How does a small protein grip a surface where oily side chains lie among negatively charged ones? It has to cover the first kind without stranding the second away from water. That is the problem posed by this site on a bacterial response regulator receiver protein.

The target's sequence is: MVHVLVVDDDFSIRQVIRFALEDEGYSVDEAPDGEAALAAIDLHHPDVILLDMRMPGMDGWDFVERYREHHGHRAPIIILTASQDPFRGREEIHPENHLAKPFDLDVLLERIAALVERAAGEEG

The starting binder, 66 residues with two helices facing the site, is: LEELKLAVKLFKEMQIITVMWIEDIEKNNGKDPETKLQIAMLKALYGHLERKIKLYKRQIKEKLAQ

All structures and binding effects here are computed estimates, which only experiments could confirm. Each variant is built on the best design so far, called the parent, and compared with it.

What does M41I do in the binder's second helix? It is expected to hurt badly. The parent's Met41 nestles against the target's Ile13, Val16, Pro102 and Phe103, but with isoleucine no reliable complex emerges. Both residues are hydrophobic, so shape is the likely issue: isoleucine is shorter and branches next to the backbone.

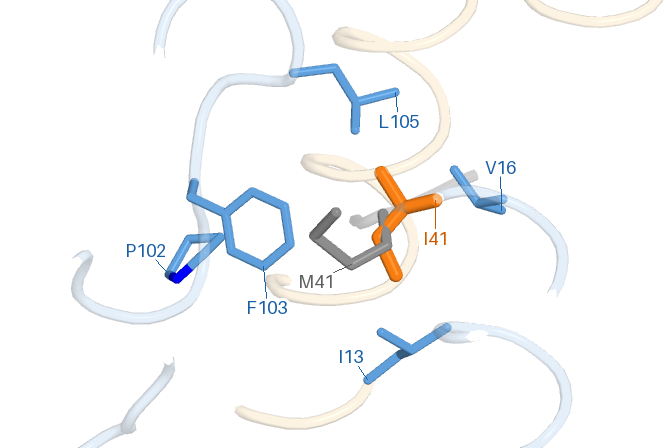
M41I, with the old side chain in gray, the new one in orange, and target residues including Ile13, Val16 and Phe103 in blue. Dashes in these pictures mark polar contacts in a single prediction; the discussion ignores those that don't recur across predictions.

How do M14D and M41F fare together? The pair is expected to hurt severely, leaving the binder's placement uncertain. Met14, on the first helix, normally rests against the target's Phe19, an unpromising neighbor for a charged aspartate. Still, this variant alone cannot divide the blame.

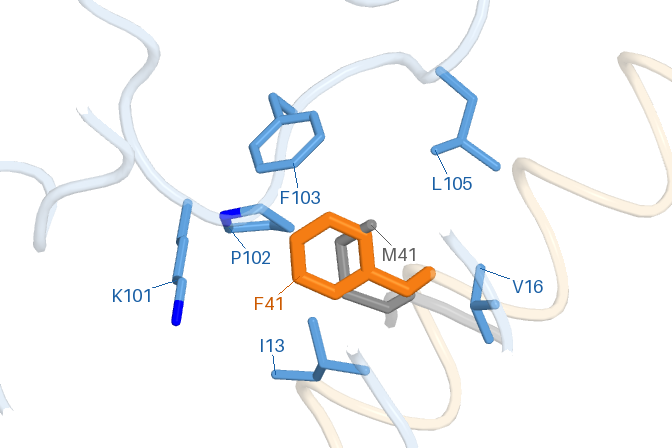
M41F among the target's Ile13, Val16, Pro102 and Phe103.

What about F11H with E34K? These are expected to help, and both pass into the new parent. The binder's Phe11 simply leaned on the target's Asp23, whereas histidine keeps that contact and adds a hydrogen bond. Glu34 had no steady partner, but lysine forms a salt bridge with the target's Asp9. The binder's His48 also gains a hydrogen bond to Asp23. Both substitutions suit an acidic surface, and neither can be credited separately.

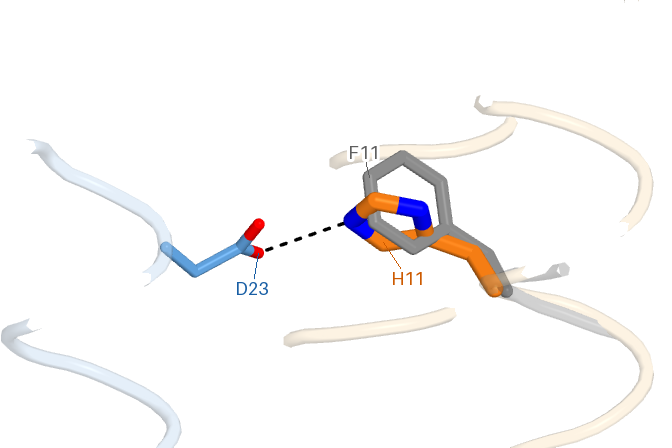
F11H beside the target's Asp23.

How does the second helix take L49D? It is expected to hurt greatly. The binder's Leu49 lies against the target's Phe19, and with aspartate there is no dependable bound arrangement. Trading an oily contact for a charge that prefers water probably explains the loss.

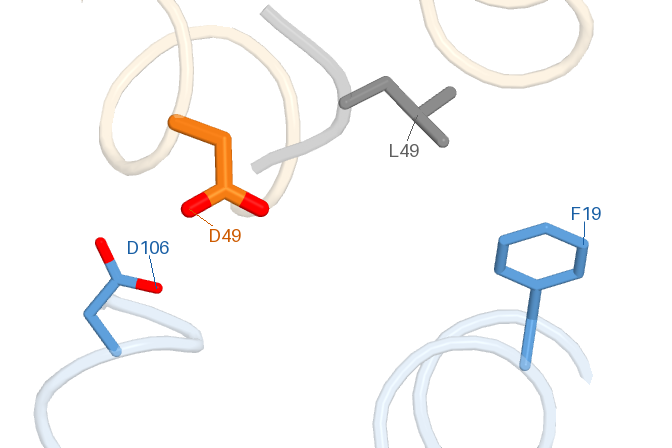
L49D, laid onto the parent's pose, near the target's Phe19 and Asp106.

Does A7K make a difference? Essentially none is predicted, so the parent stays. Neither alanine nor lysine at this first-helix position holds a steady contact with the target, suggesting that positive charge does little without a partner.

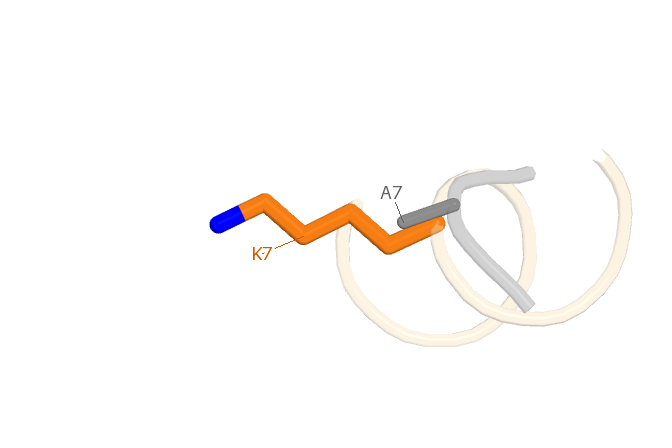
A7K, with no target residue close enough to be drawn.

What happens with M41F alone? Predicted binding is about level, and methionine stays. The ring keeps this parent's contacts with the target's Val16, Pro102 and Phe103 and adds Ile13 and Lys101, without evident benefit. That casts suspicion on M14D in the earlier pair, although the parent was different then.

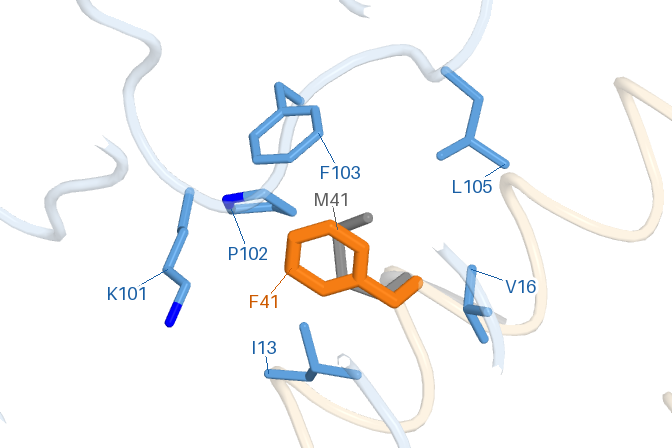
M41F surrounded by the target's Ile13, Val16, Lys101, Pro102 and Phe103.

And L37F combined with M41K? This is expected to hurt heavily, and no trustworthy complex results. In the parent, Leu37 meets the target's Ile13, Lys101 and Pro102, one helical turn from the binder's Met41. Burying lysine's charge in that hydrophobic area is a plausible cause, though the bulkier Phe37 may contribute.

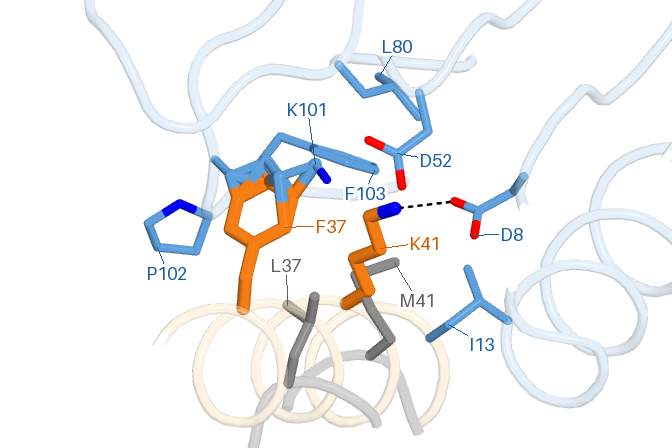
M41K and L37F with target residues including Ile13, Lys101, Pro102 and Phe103.

Where does R51V leave the design? About where it was, by prediction, so arginine is retained. The binder's Arg51 forms salt bridges with the target's Asp104 and Asp106, while valine makes no lasting contact. Perhaps those bridges only just repay the cost of drawing their charges from water.

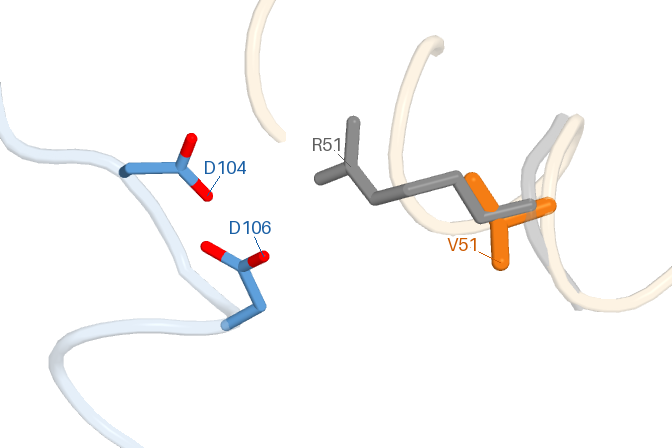
R51V opposite the target's Asp104 and Asp106.

What does M41W bring? It is expected to hurt sharply. Methionine's fit against the target's Val16, Pro102 and Phe103 gives way to a binder that cannot be placed with confidence. Since phenylalanine is tolerated, tryptophan's double ring probably exceeds the available room.

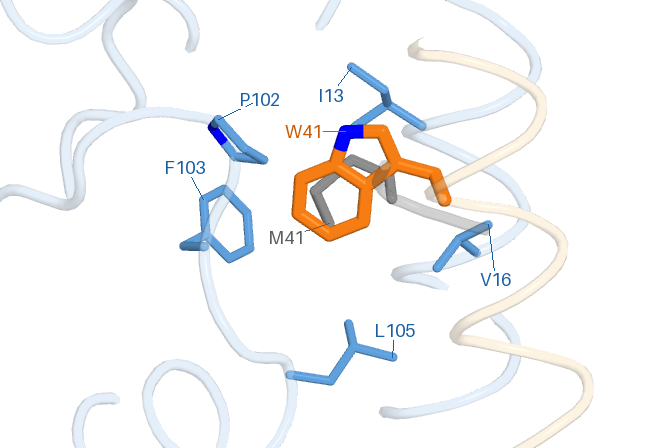
M41W amid the target's Ile13, Val16, Pro102 and Phe103.

How about I25K, on the first helix? This substitution is expected to help and is carried forward. Isoleucine had no steady hold on the target, but lysine reaches the target's Ser12 and donates a hydrogen bond. Unlike lysine at binder position 7, it finds a partner, which may explain the difference.

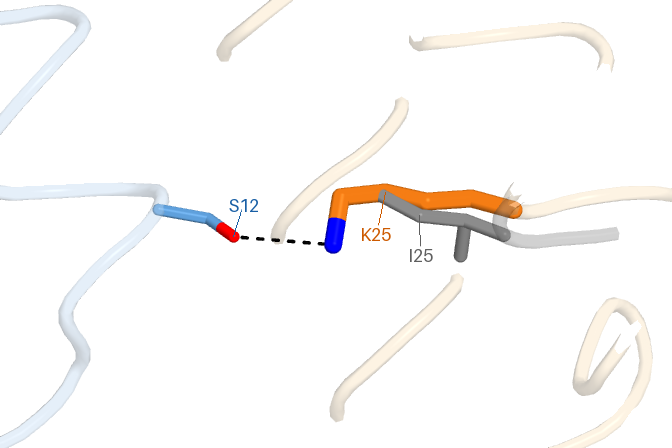
I25K next to the target's Ser12.

What follows from M41L? It is expected to hurt. Leucine still touches the target's Ile13 and Phe103 but lets go of Val16 and Pro102. Farther along the binder, His48 loses its packing against the target's Leu105, as does Arg51 against Asp106. A shorter, forked side chain apparently cannot span the patch as methionine does.

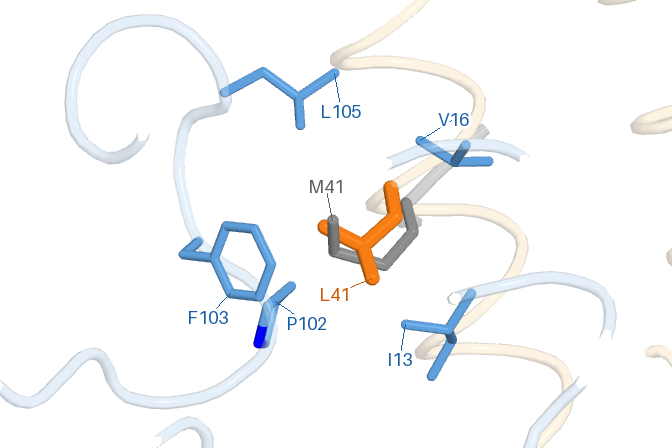
M41L with the target's Ile13, Val16, Pro102, Phe103 and Leu105.

Does L37M shift the balance? Little change is expected, and leucine remains. Methionine keeps the contacts with the target's Lys101 and Pro102 and drops the one with Ile13, which seems dispensable from this position.

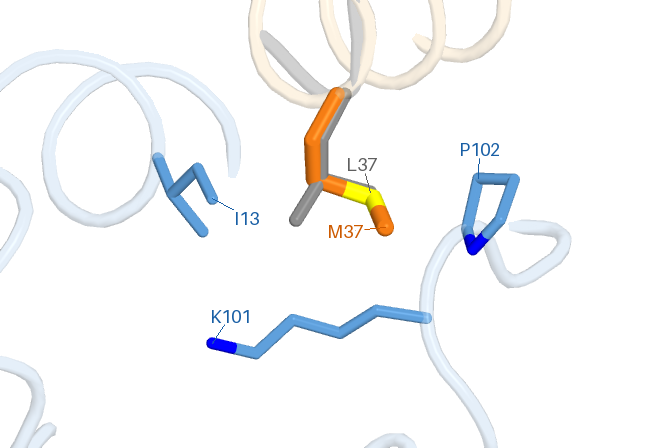
L37M near the target's Ile13, Lys101 and Pro102.

What is the effect of L45A? It is expected to help, making this variant the parent. Leu45 touched the target's Val16, Phe19 and Leu105, while alanine reaches only Val16. Elsewhere, however, the binder's Leu10 and His11 now meet Phe19, and its Trp21 meets the target's Phe11. Some contacts lapse: the binder's Lys25 and Gln38 leave the target's Ser12, and its Leu37 leaves Ile13. The smaller side chain may let the binder settle differently, bringing its first helix against the target's aromatic rings.

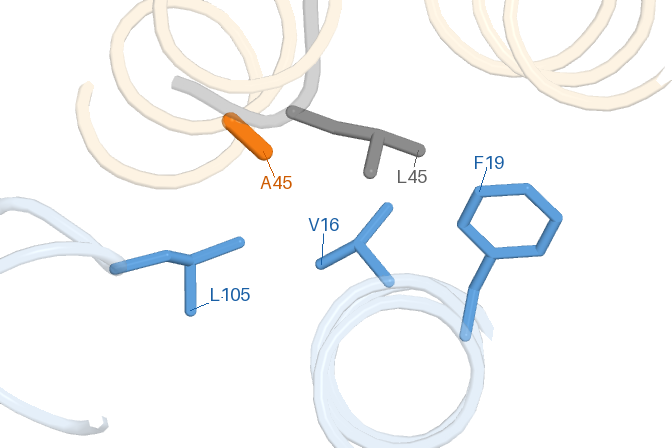
L45A facing the target's Val16, Phe19 and Leu105.

How does this parent respond to M41Y? Tyrosine is expected to hurt. It touches the same target residues as methionine now does, Ile13, Lys101, Pro102 and Phe103, though the binder's Leu42 loses contact with Ile13. The contacts explain little, but burying a hydroxyl among hydrophobic groups could be costly.

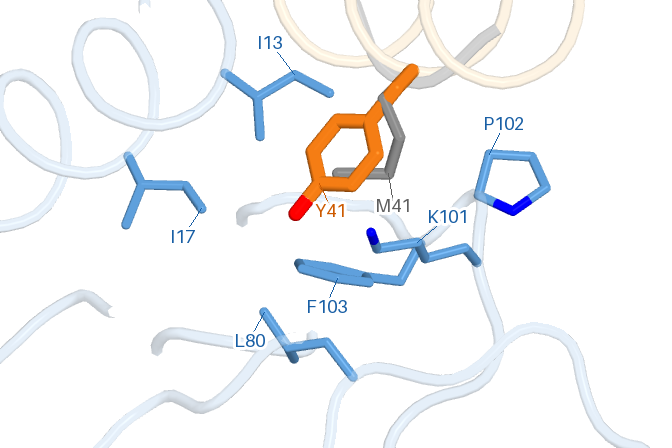
M41Y among target residues including Ile13, Ile17, Leu80 and Phe103.

What does L37M do with Ala45 in place? Again it is expected to be neutral, and it is not adopted. Leucine now lies against the target's Ala82 and Lys101, and methionine adds Pro102. Either hydrophobic side chain appears adequate.

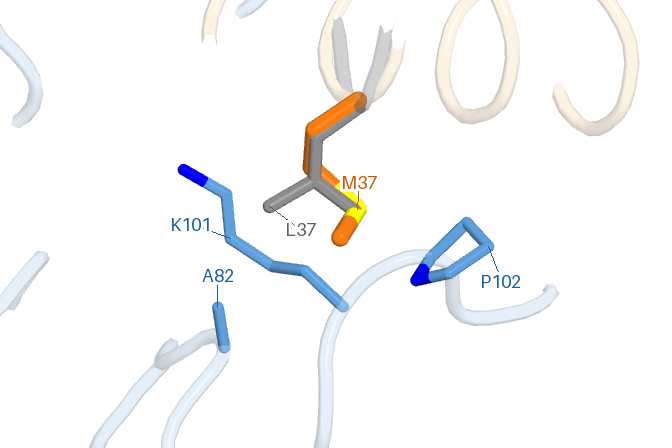
L37M alongside the target's Ala82, Lys101 and Pro102.

Does Y56V matter? Predicted binding hardly moves, so tyrosine stays. The binder's Tyr56 touches and hydrogen bonds to the target's Asp23. Valine gives up both interactions, and the binder's His11 also stops nestling against that aspartate. With the binder's Lys52 available to Asp23, the tyrosine may be redundant.

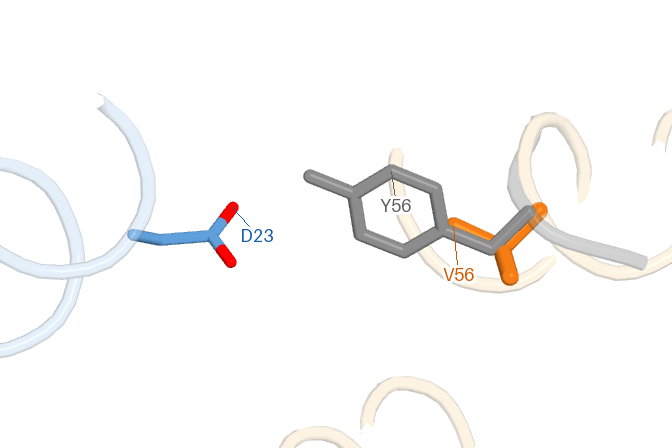
Y56V by the target's Asp23.

What comes of pairing A44L with K52T? Together they are expected to hurt a great deal, with no convincing bound structure. The binder's Ala44 only grazes the target's Phe103, and its Lys52 forms salt bridges with the target's Asp23 and Glu24. Leucine might crowd the interface and threonine cannot replace those bridges, so either or both could be responsible.

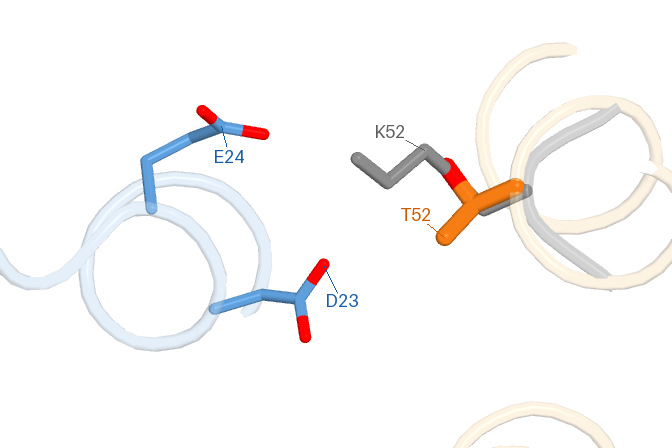
K52T, laid onto the parent's pose, near the target's Asp23 and Glu24.

The best design overall carries F11H, I25K, E34K and L45A. It is predicted to bind far better than the start, through a confidently modelled interface in which its Lys25 now pairs with the target's Asp10.

Its sequence is: LEELKLAVKLHKEMQIITVMWIEDKEKNNGKDPKTKLQIAMLKAAYGHLERKIKLYKRQIKEKLAQ

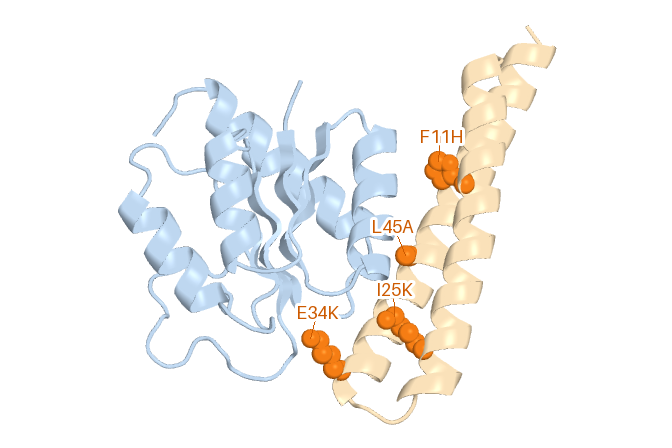
The final complex, with the target in pale blue, the binder in pale orange, and side chains that differ from the start as orange spheres.

For this target, the predictions favor a closely fitted hydrophobic center. Binder position 41 needs to cover the target's Ile13, Pro102 and Phe103, which methionine does well and phenylalanine matched in an earlier parent. Position 37 accepts leucine or methionine, position 45 does better with alanine than leucine, and Met14 and Leu49 give the target's Phe19 oily neighbors.

Around that center, the predictions favor polar partners within reach of the target's acids: His11 for Asp23, Lys25 for Asp10, Lys34 for Asp9, and possibly Lys52 for Asp23 and Glu24. The binder's Arg51 and Tyr56 each appear replaceable. The choices to avoid in the binder are isoleucine, leucine, tyrosine or tryptophan at 41 and aspartate at 49. Aspartate at 14, lysine at 41 with phenylalanine at 37, and leucine at 44 with threonine at 52 are also suspect, though they were seen only in paired substitutions.